Side-chain substitutions in a nanobody directed at a Prevotellaceae protein

The target was a helicase-associated domain-containing protein from Prevotellaceae.

Target sequence: MTQDERWMTKYNEVVEFIESNHRNPSKHRIEEHDMLNWLKANRKRMNAGELKPERVELFNRLLAMCEQHKHINQWK

Starting nanobody, numbered sequentially along the chain: QVQLVESGGGLVQAGGSLRLSCAASGRTDSIDSMGWFRQAQGKEREFVATIIWKKGNTYYTNSVKGRFTISRDDATNTVYLQMNSLKPEDTAIYYCAAYPPPDGDDDDDGFVYIYWGQGTQVTVSS

This is the structural model for those sequences.
Amino acid sequence: MTQDERWMTKYNEVVEFIESNHRNPSKHRIEEHDMLNWLKANRKRMNAGELKPERVELFNRLLAMCEQHKHINQWK
Amino acid sequence: QVQLVESGGGLVQAGGSLRLSCAASGRTDSIDSMGWFRQAQGKEREFVATIIWKKGNTYYTNSVKGRFTISRDDATNTVYLQMNSLKPEDTAIYYCAAYPPPDGDDDDDGFVYIYWGQGTQVTVSS
């Protein structure tokens, strides 16, 4: 499996999680830590200018999806 | 914490130009990058452009490459989107976004959200 295929696999996993659960991954659920850490790592790489350009577009689509679901996911 | 105010939207003829501005205020020392998204009626919000604050790297969605230019002014924590050769399909509400460092404060669930403005309408008529 190539690095691009591994990245896309995790990207699709996170998208499917948010769509199925109608919320973002949470630090309070240990099974969701890998998705949360993947989001943070890609965010760090993007902000440092180190994320491949084609991934930047996809990742920003995912960030917009996260924003769309934050009201469902937050009970504040 | 961080407030974003967009301006510069309006009505323009196809082929025309507009320049959007987004001023960031509040705790702006923690912003690593800024960008623009847009949402057309009945569609999902889509990425348009982003600029990495420190390095100045820019990224664009394919449909705007060569027509739109994102730029910044460090002194005023302001990002701009110069939109040239506008088409009716560019009609949307344009939202400014600011990206804090991912290792900064997160919410109670551990997710580090980006900051959004309230949006500015851009309408391109034929």

All structures and binding outcomes described here were predicted by computation, and none was measured.

The first variant changed Pro100 to Arg, Asp106 to Gln and Asp109 to Leu in the binder's CDR3. Pro100 and Asp109 had made backbone hydrogen bonds to target Arg43 and Lys27, respectively, and Asp106 a salt bridge with target Lys40. Introduced into the parent sequence, the substitutions were predicted to impair binding. None of the new residues held a steady contact, suggesting that the loop had lost useful anchors.

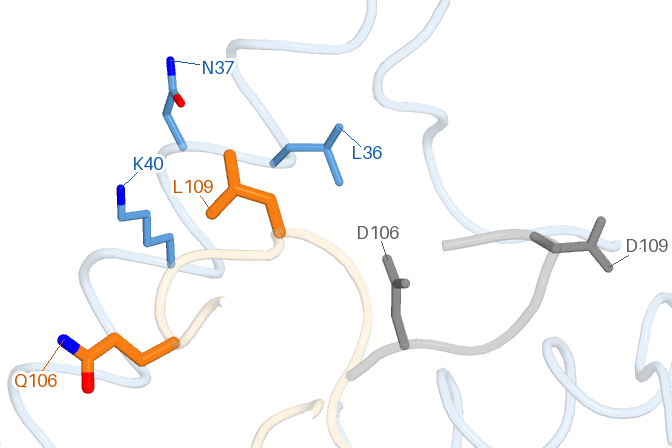
Binder Asp109 to Leu and Asp106 to Gln near target Leu36, Asn37 and Lys40, with old side chains gray, new ones orange and target residues blue. Dashes in these pictures mark polar contacts in a single prediction; a bond that most other predictions lack is treated as absent in the text.

Next, binder Ser33 was changed to Tyr in CDR1 and Pro100 to Gln, replacing hydrogen-bond partners of target Asn47 and Arg43. Modelled association was strongly disfavored relative to the parent sequence. No reliable complex emerged, so crowding by the larger side chains remained a conjecture.

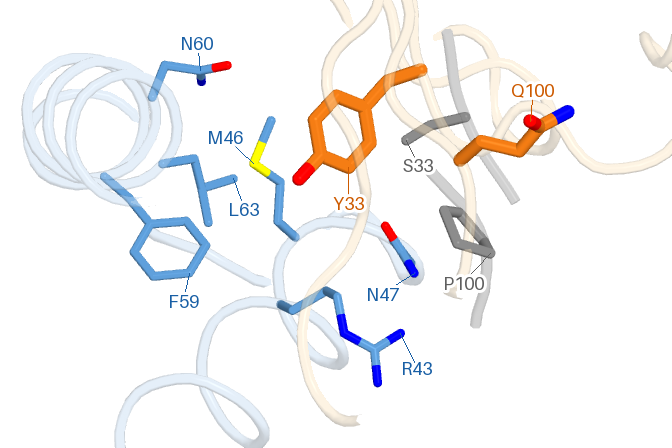
Binder Ser33 to Tyr and Pro100 to Gln near target Arg43, Met46 and Asn47.

The third variant combined Asp32 to Tyr, Ser33 to Thr and Asp108 to Trp. The first two positions had contacted target Asn47, and the backbone of the third had bonded to target His28. Calculations indicated that the set disfavored complex formation. The binder could not be placed with confidence, leaving the cause unresolved.

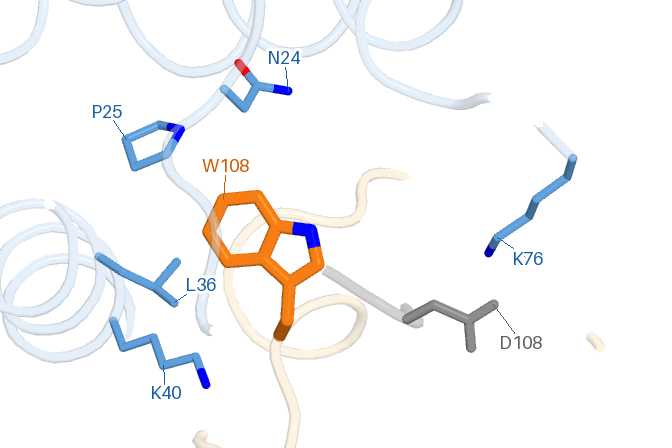
Binder Asp108 to Trp near target Asn24, Leu36 and Lys40.

Binder Tyr59 to Leu, in CDR2, was paired with Tyr99 to Trp, in CDR3. Tyr59 had rested against target Pro53 and Val56, while Tyr99 had lain against target Met46 and Leu63 and hydrogen-bonded to Asn60. The pair greatly weakened predicted binding and gave no dependable pose. Tryptophan plausibly could not reproduce the fit of tyrosine's ring and hydroxyl at this partly polar site, although leucine may also have contributed.

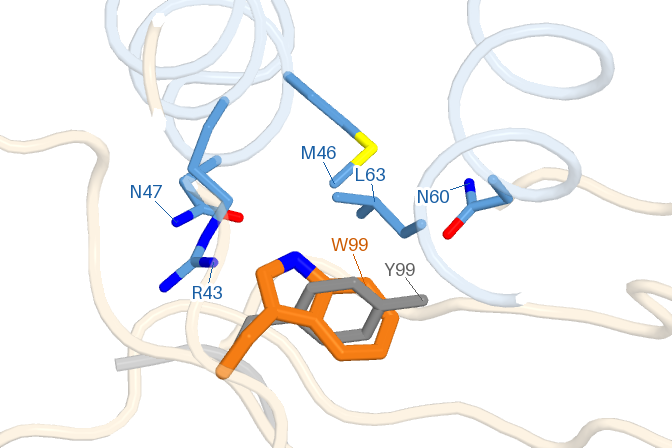
Binder Tyr99 to Trp near target Met46, Asn60 and Leu63.

Another variant carried Ile52 to His, Pro101 to Tyr and Tyr113 to Asn. Ile52, in CDR2, had contacted target Asn47; in CDR3, Pro101 had grazed target Arg43 and Asn47, and Tyr113 had leaned on target Lys70. Its computed association was less favorable than that of the parent sequence. The geometry was too uncertain to show why.

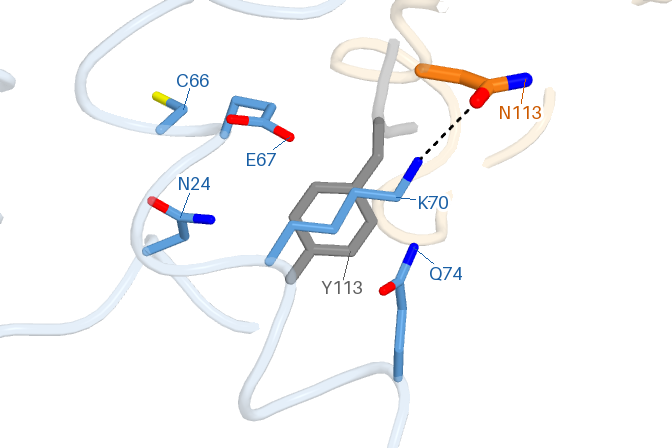
Binder Tyr113 to Asn near target Glu67 and Lys70.

Within CDR3, Tyr99 was then changed to Pro, Pro100 to Val and Val112 to Phe. Tyr99 had engaged target Met46, Asn60 and Leu63, and the other two had made backbone hydrogen bonds to target Arg43. Calculations indicated that complex formation was strongly disfavored, with no well-defined pose. Removing the aromatic ring and shifting a proline may have disturbed both packing and loop shape.

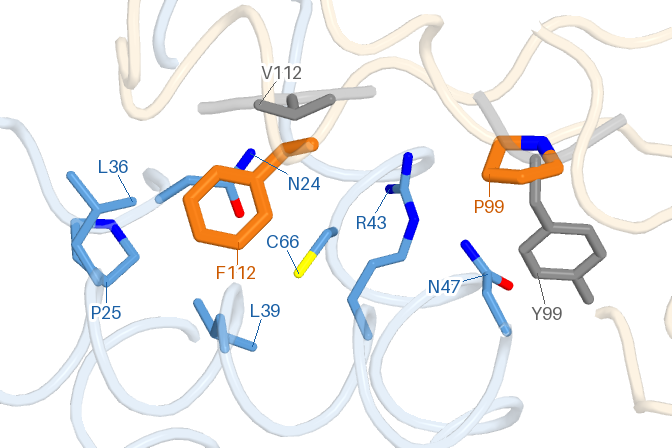
Binder Val112 to Phe and Tyr99 to Pro near target Leu39, Arg43 and Cys66.

The seventh variant joined Ile52 to Glu, Tyr99 to Trp and Ile114 to Arg. Ile52 had met target Asn47, Tyr99 the target patch around Met46, and Ile114, only marginally, target Arg43 and Glu67. Placed in the parent sequence, these substitutions severely impaired predicted binding. No credible arrangement was found; the larger ring or the new charges might have been responsible.

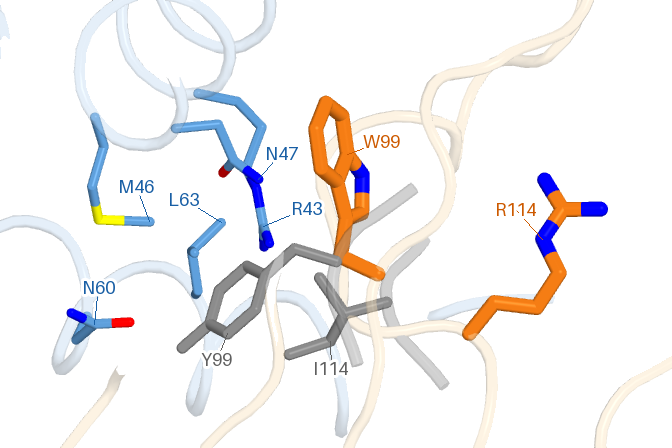
Binder Tyr99 to Trp and Ile114 to Arg near target Arg43, Met46 and Asn60.

Binder Tyr59 to Leu, Tyr99 to Ala and Pro100 to Glu together replaced the residues facing target Pro53 and Val56, the Met46 patch, and Arg43, respectively. Association was predicted to be far less favorable than for the parent sequence. The pose was unreliable, but trimming both tyrosines probably sacrificed buried surface.

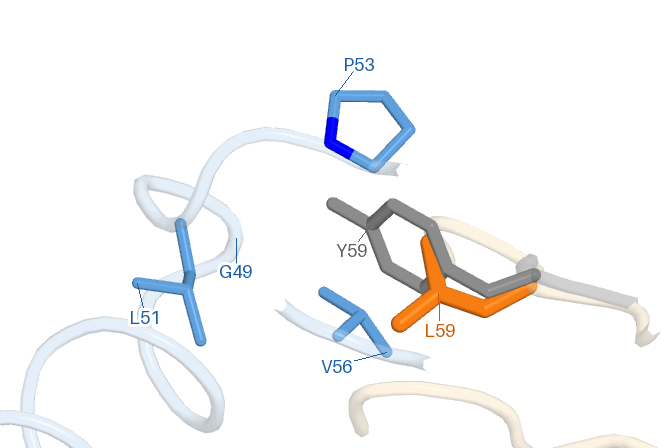
Binder Tyr59 to Leu near target Pro53 and Val56.

The ninth variant introduced Lys55 to Pro, Asp103 to Leu and Tyr113 to His. Lys55, in CDR2, had touched target Ala48 and bonded to its backbone, Asp103 had lacked a steady partner, and Tyr113 had contacted target Lys70. Calculations indicated a roughly neutral effect, and the starting design remained the parent sequence. Pro55 and Leu103 made no lasting contacts, while the His113 backbone bonded to target Arg43 as that of binder Val112 let go. The Lys55 contacts thus appeared dispensable or readily offset.

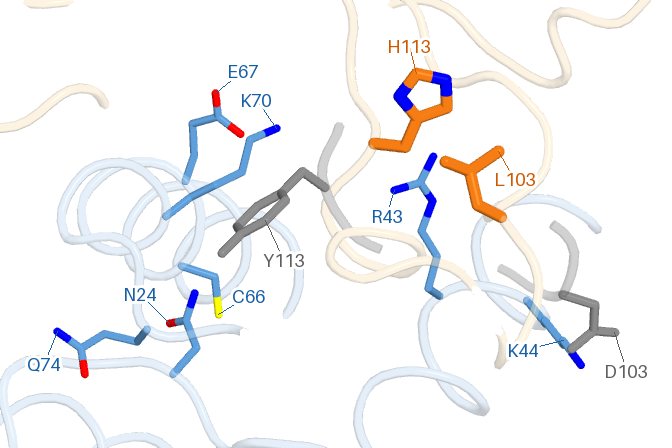
Binder Tyr113 to His and Asp103 to Leu near target Arg43, Lys44 and Lys70.

Binder Ser33 was next changed to Ile, Pro101 to Ala and Asp109 to Tyr. Ser33 had hydrogen-bonded to target Asn47, Pro101 had brushed target Arg43 and Asn47, and Asp109 had paired backbone to backbone with target Lys27. The substitutions strengthened predicted binding, and this variant became the parent sequence. Ile33 settled against target Met46 and Asn47, Ala101 scarcely reached target Asn47, and Tyr109 lay against target Lys70. Binder Asp107 also gained a salt bridge with target Lys27. A branched nonpolar side chain beside methionine offered a plausible explanation, although its contribution was not isolated.

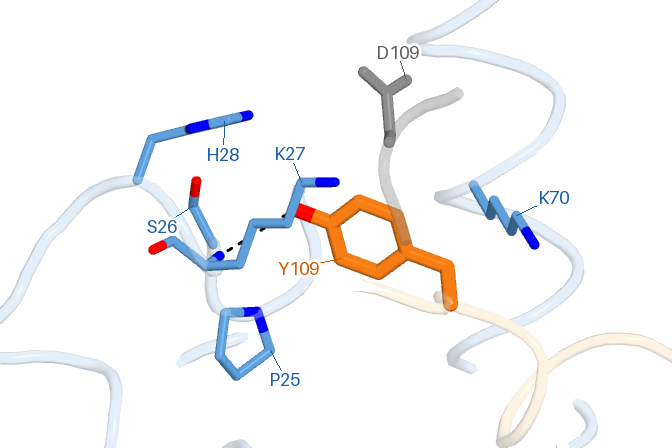
Binder Asp109 to Tyr near target Lys27, His28 and Lys70.

The following variant returned Ile33 to Ser and Tyr109 to Asp, and changed Val112 to Asn. These residues had contacted target Met46 and Asn47, Lys70, and Cys66, respectively. Modelled association was disfavored relative to the new parent sequence. Ser33 recovered its hydrogen bond to target Asn47 without reaching Met46, Asp109 made only glancing contacts, and the Asn112 backbone bonded to target Arg43. The polar bonds apparently did not repay the lost packing.

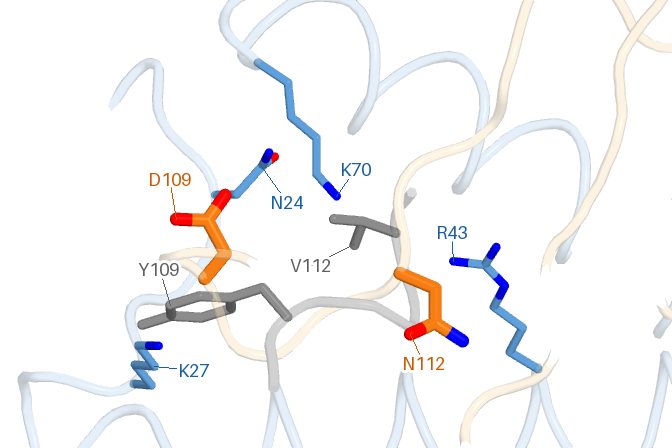
Binder Tyr109 to Asp and Val112 to Asn near target Lys27, Arg43 and Lys70.

Binder Asp32 to Ser, Asp106 to Ala and Phe111 to Lys were then combined. Asp32 had hydrogen-bonded to target Asn47, Asp106 had skimmed target Lys40, and Phe111 had covered target Leu36, Leu39 and Lys40 while its backbone bonded to Arg43. Calculations indicated little change in complex formation, and the parent sequence was kept. Ser32 preserved the bond to target Asn47, whereas Ala106 and Lys111 had no stable partners. New packing of binder Asp108 against target Lys27 and binder Ile114 against target Glu67 may have compensated for the missing ring.

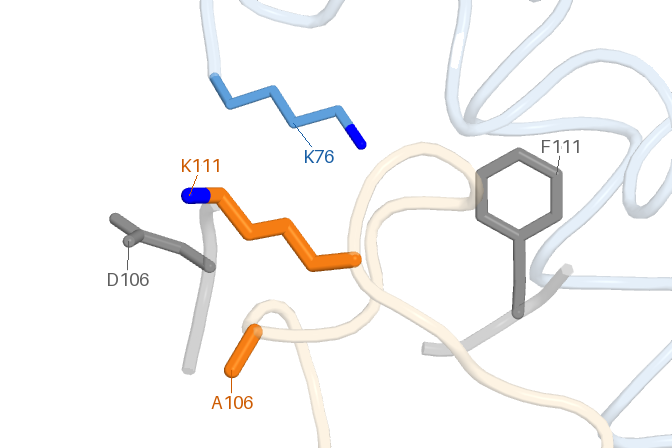
Binder Phe111 to Lys and Asp106 to Ala, shown with target Lys76.

The thirteenth variant changed Tyr99 to Phe, Val112 to Tyr and Tyr113 to Phe. Tyr99 had nestled among target Arg43, Met46, Asn60 and Leu63, hydrogen-bonding to Asn60; Val112 had touched target Cys66, and the Tyr113 backbone had bonded to target Arg43. Predicted binding fell sharply, and no trustworthy pose remained. Loss of the hydroxyl at position 99 and added bulk at 112 were both possible causes.

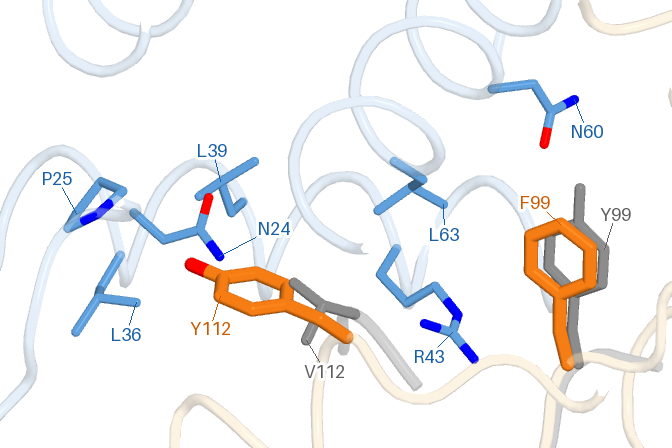
Binder Val112 to Tyr and Tyr99 to Phe near target Leu39, Arg43 and Asn60.

Binder Ile33 to Ser was then paired with Val112 to Phe, replacing the residue against target Met46 and Asn47 and the one against target Cys66. Computed association was strongly disfavored relative to the parent sequence. Ser33 only grazed target Asn47, while Phe112 spread across target Asn24, Leu36, Leu39 and Cys66. That broader contact did not explain the decline, which may have reflected the lost isoleucine packing or a displaced CDR3, since binder Pro100 lost its backbone bond to target Asn47.

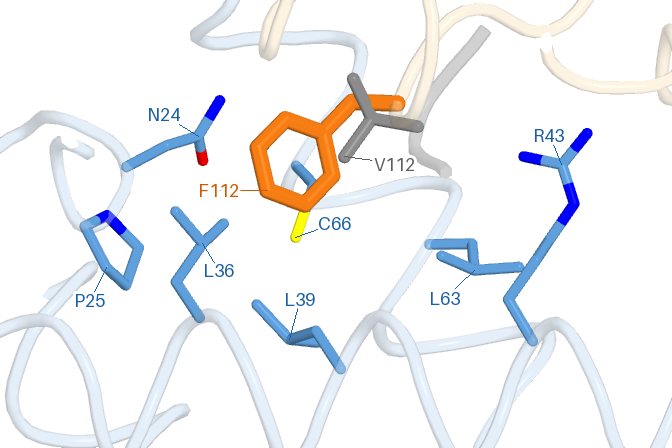
Binder Val112 to Phe near target Asn24, Leu36, Leu39 and Cys66.

The next variant carried Asp106 to Arg and Tyr113 to Asn. Asp106 had lightly touched target Lys40, and Tyr113 had bonded through its backbone to target Arg43. Calculations indicated that the pair favored complex formation, and both entered the parent sequence. Asn113 hydrogen-bonded to target Lys70, and binder Pro102 and Ile114 gained packing against target Lys44 and Glu67, respectively. Arg106 lay near the like charge of target Lys40, so the gain more plausibly arose from the compact amide and the added packing, although the substitutions were not separated.

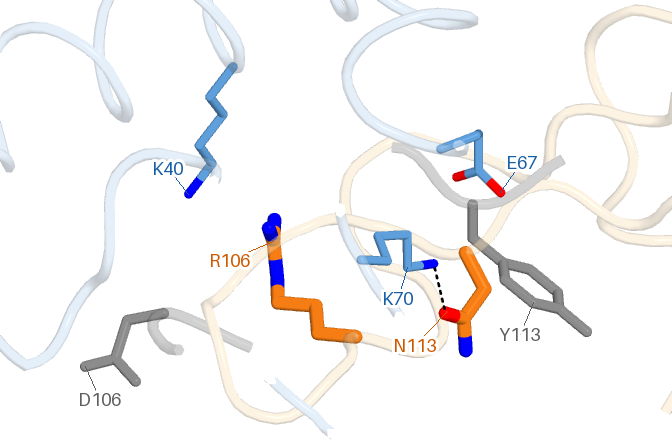
Binder Tyr113 to Asn and Asp106 to Arg near target Lys40, Glu67 and Lys70.

Binder Ile33 was then changed to Thr and Lys55 to Leu. Ile33 had rested on target Met46 and Asn47, and Lys55 had contacted target Ala48 and bonded to its backbone. In the parent sequence, these substitutions reduced predicted binding. Thr33 made only slight contact with target Asn47, and Leu55 stayed against target Ala48 without the hydrogen bond. Because an earlier variant had tolerated losing Lys55, the smaller, more polar residue at position 33 seemed the likelier cause.

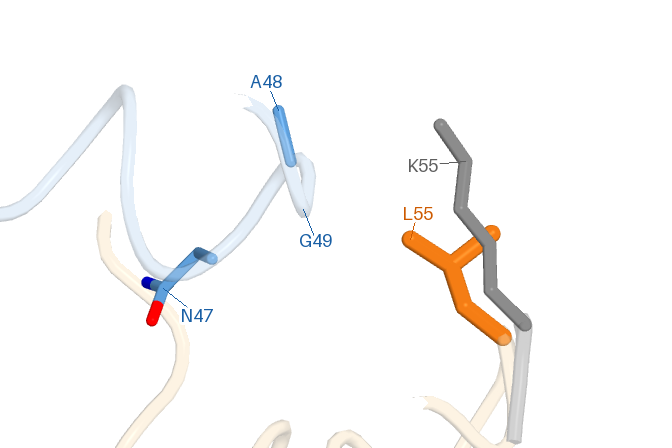
Binder Lys55 to Leu near target Asn47, Ala48 and Gly49.

The seventeenth variant changed Tyr109 to Asp, Gly110 to Ser and Val112 to Ala. In the current parent sequence, Tyr109 had lain against target Ser26 and Gln74, while Gly110 and Val112 had merely brushed target Lys27 and Arg43, respectively. Predicted association was favored over the parent sequence, and all three substitutions were retained. Asp109 formed a salt bridge with target Lys70, Ser110 grazed target Arg43 and Lys70, and Ala112 fitted against target Cys66. Binder Asp32 also gained a salt bridge with target Arg43. Aspartate at 109 had not formed its bridge in earlier designs, so its value probably depended on the surrounding loop.

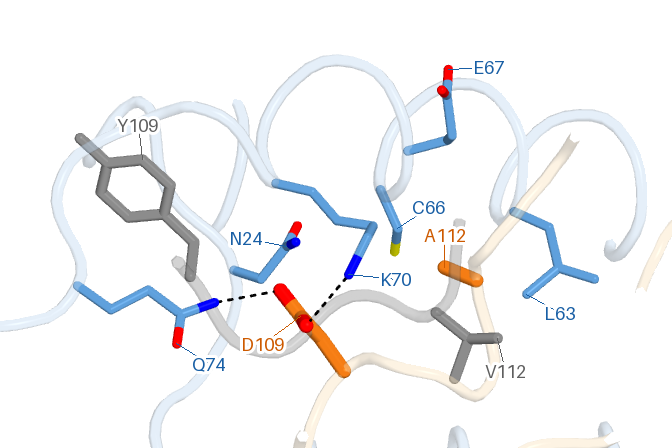
Binder Tyr109 to Asp and Val112 to Ala near target Cys66, Glu67 and Lys70.

This variant was the best overall and was predicted to bind far better than the starting design, with a confidently modelled interface. It differed from the start by Ser33 to Ile, Pro101 to Ala, Asp106 to Arg, Gly110 to Ser, Val112 to Ala and Tyr113 to Asn.

Final sequence: QVQLVESGGGLVQAGGSLRLSCAASGRTDSIDIMGWFRQAQGKEREFVATIIWKKGNTYYTNSVKGRFTISRDDATNTVYLQMNSLKPEDTAIYYCAAYPAPDGDRDDDSFANIYWGQGTQVTVSS

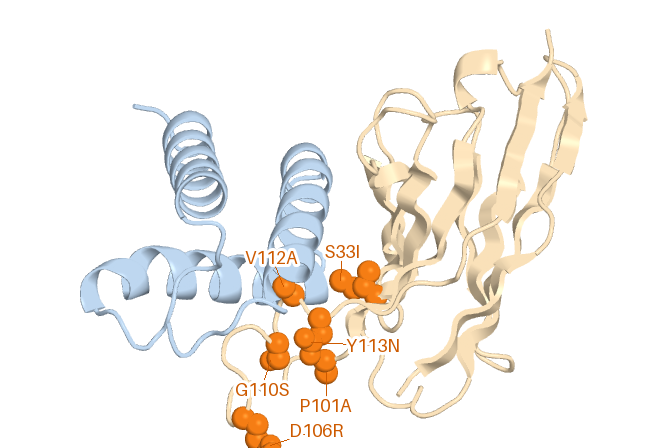
The final complex, with the target pale blue, the binder pale orange and side chains differing from the start as orange spheres.

Taken together, the predictions favored a binder that covered the helical target surface around Met46, Asn60 and Leu63, using tyrosine at position 99 and a nonpolar isoleucine at 33, with the Pro100 backbone bonded to target Arg43. Binder Tyr59 extended the packing to target Pro53 and Val56, and the unvaried framework residues Phe37, Phe47, Thr61 and Trp116 lined the target helix from Glu57 to Glu67. Binder Phe111 made broad contacts, yet appeared replaceable in one combination.

Around this core, the predictions favored a small residue at binder position 112 against target Cys66, and acidic or amide partners for the target's basic side chains: Asp32 for target Arg43, and Asp107, Asp109 and Asn113 for target Lys70. Although substitutions were always assessed in groups, the predictions consistently argued against replacing binder Tyr99 or Pro100, exchanging Ile33 for a small polar residue, or placing an aromatic ring at position 112.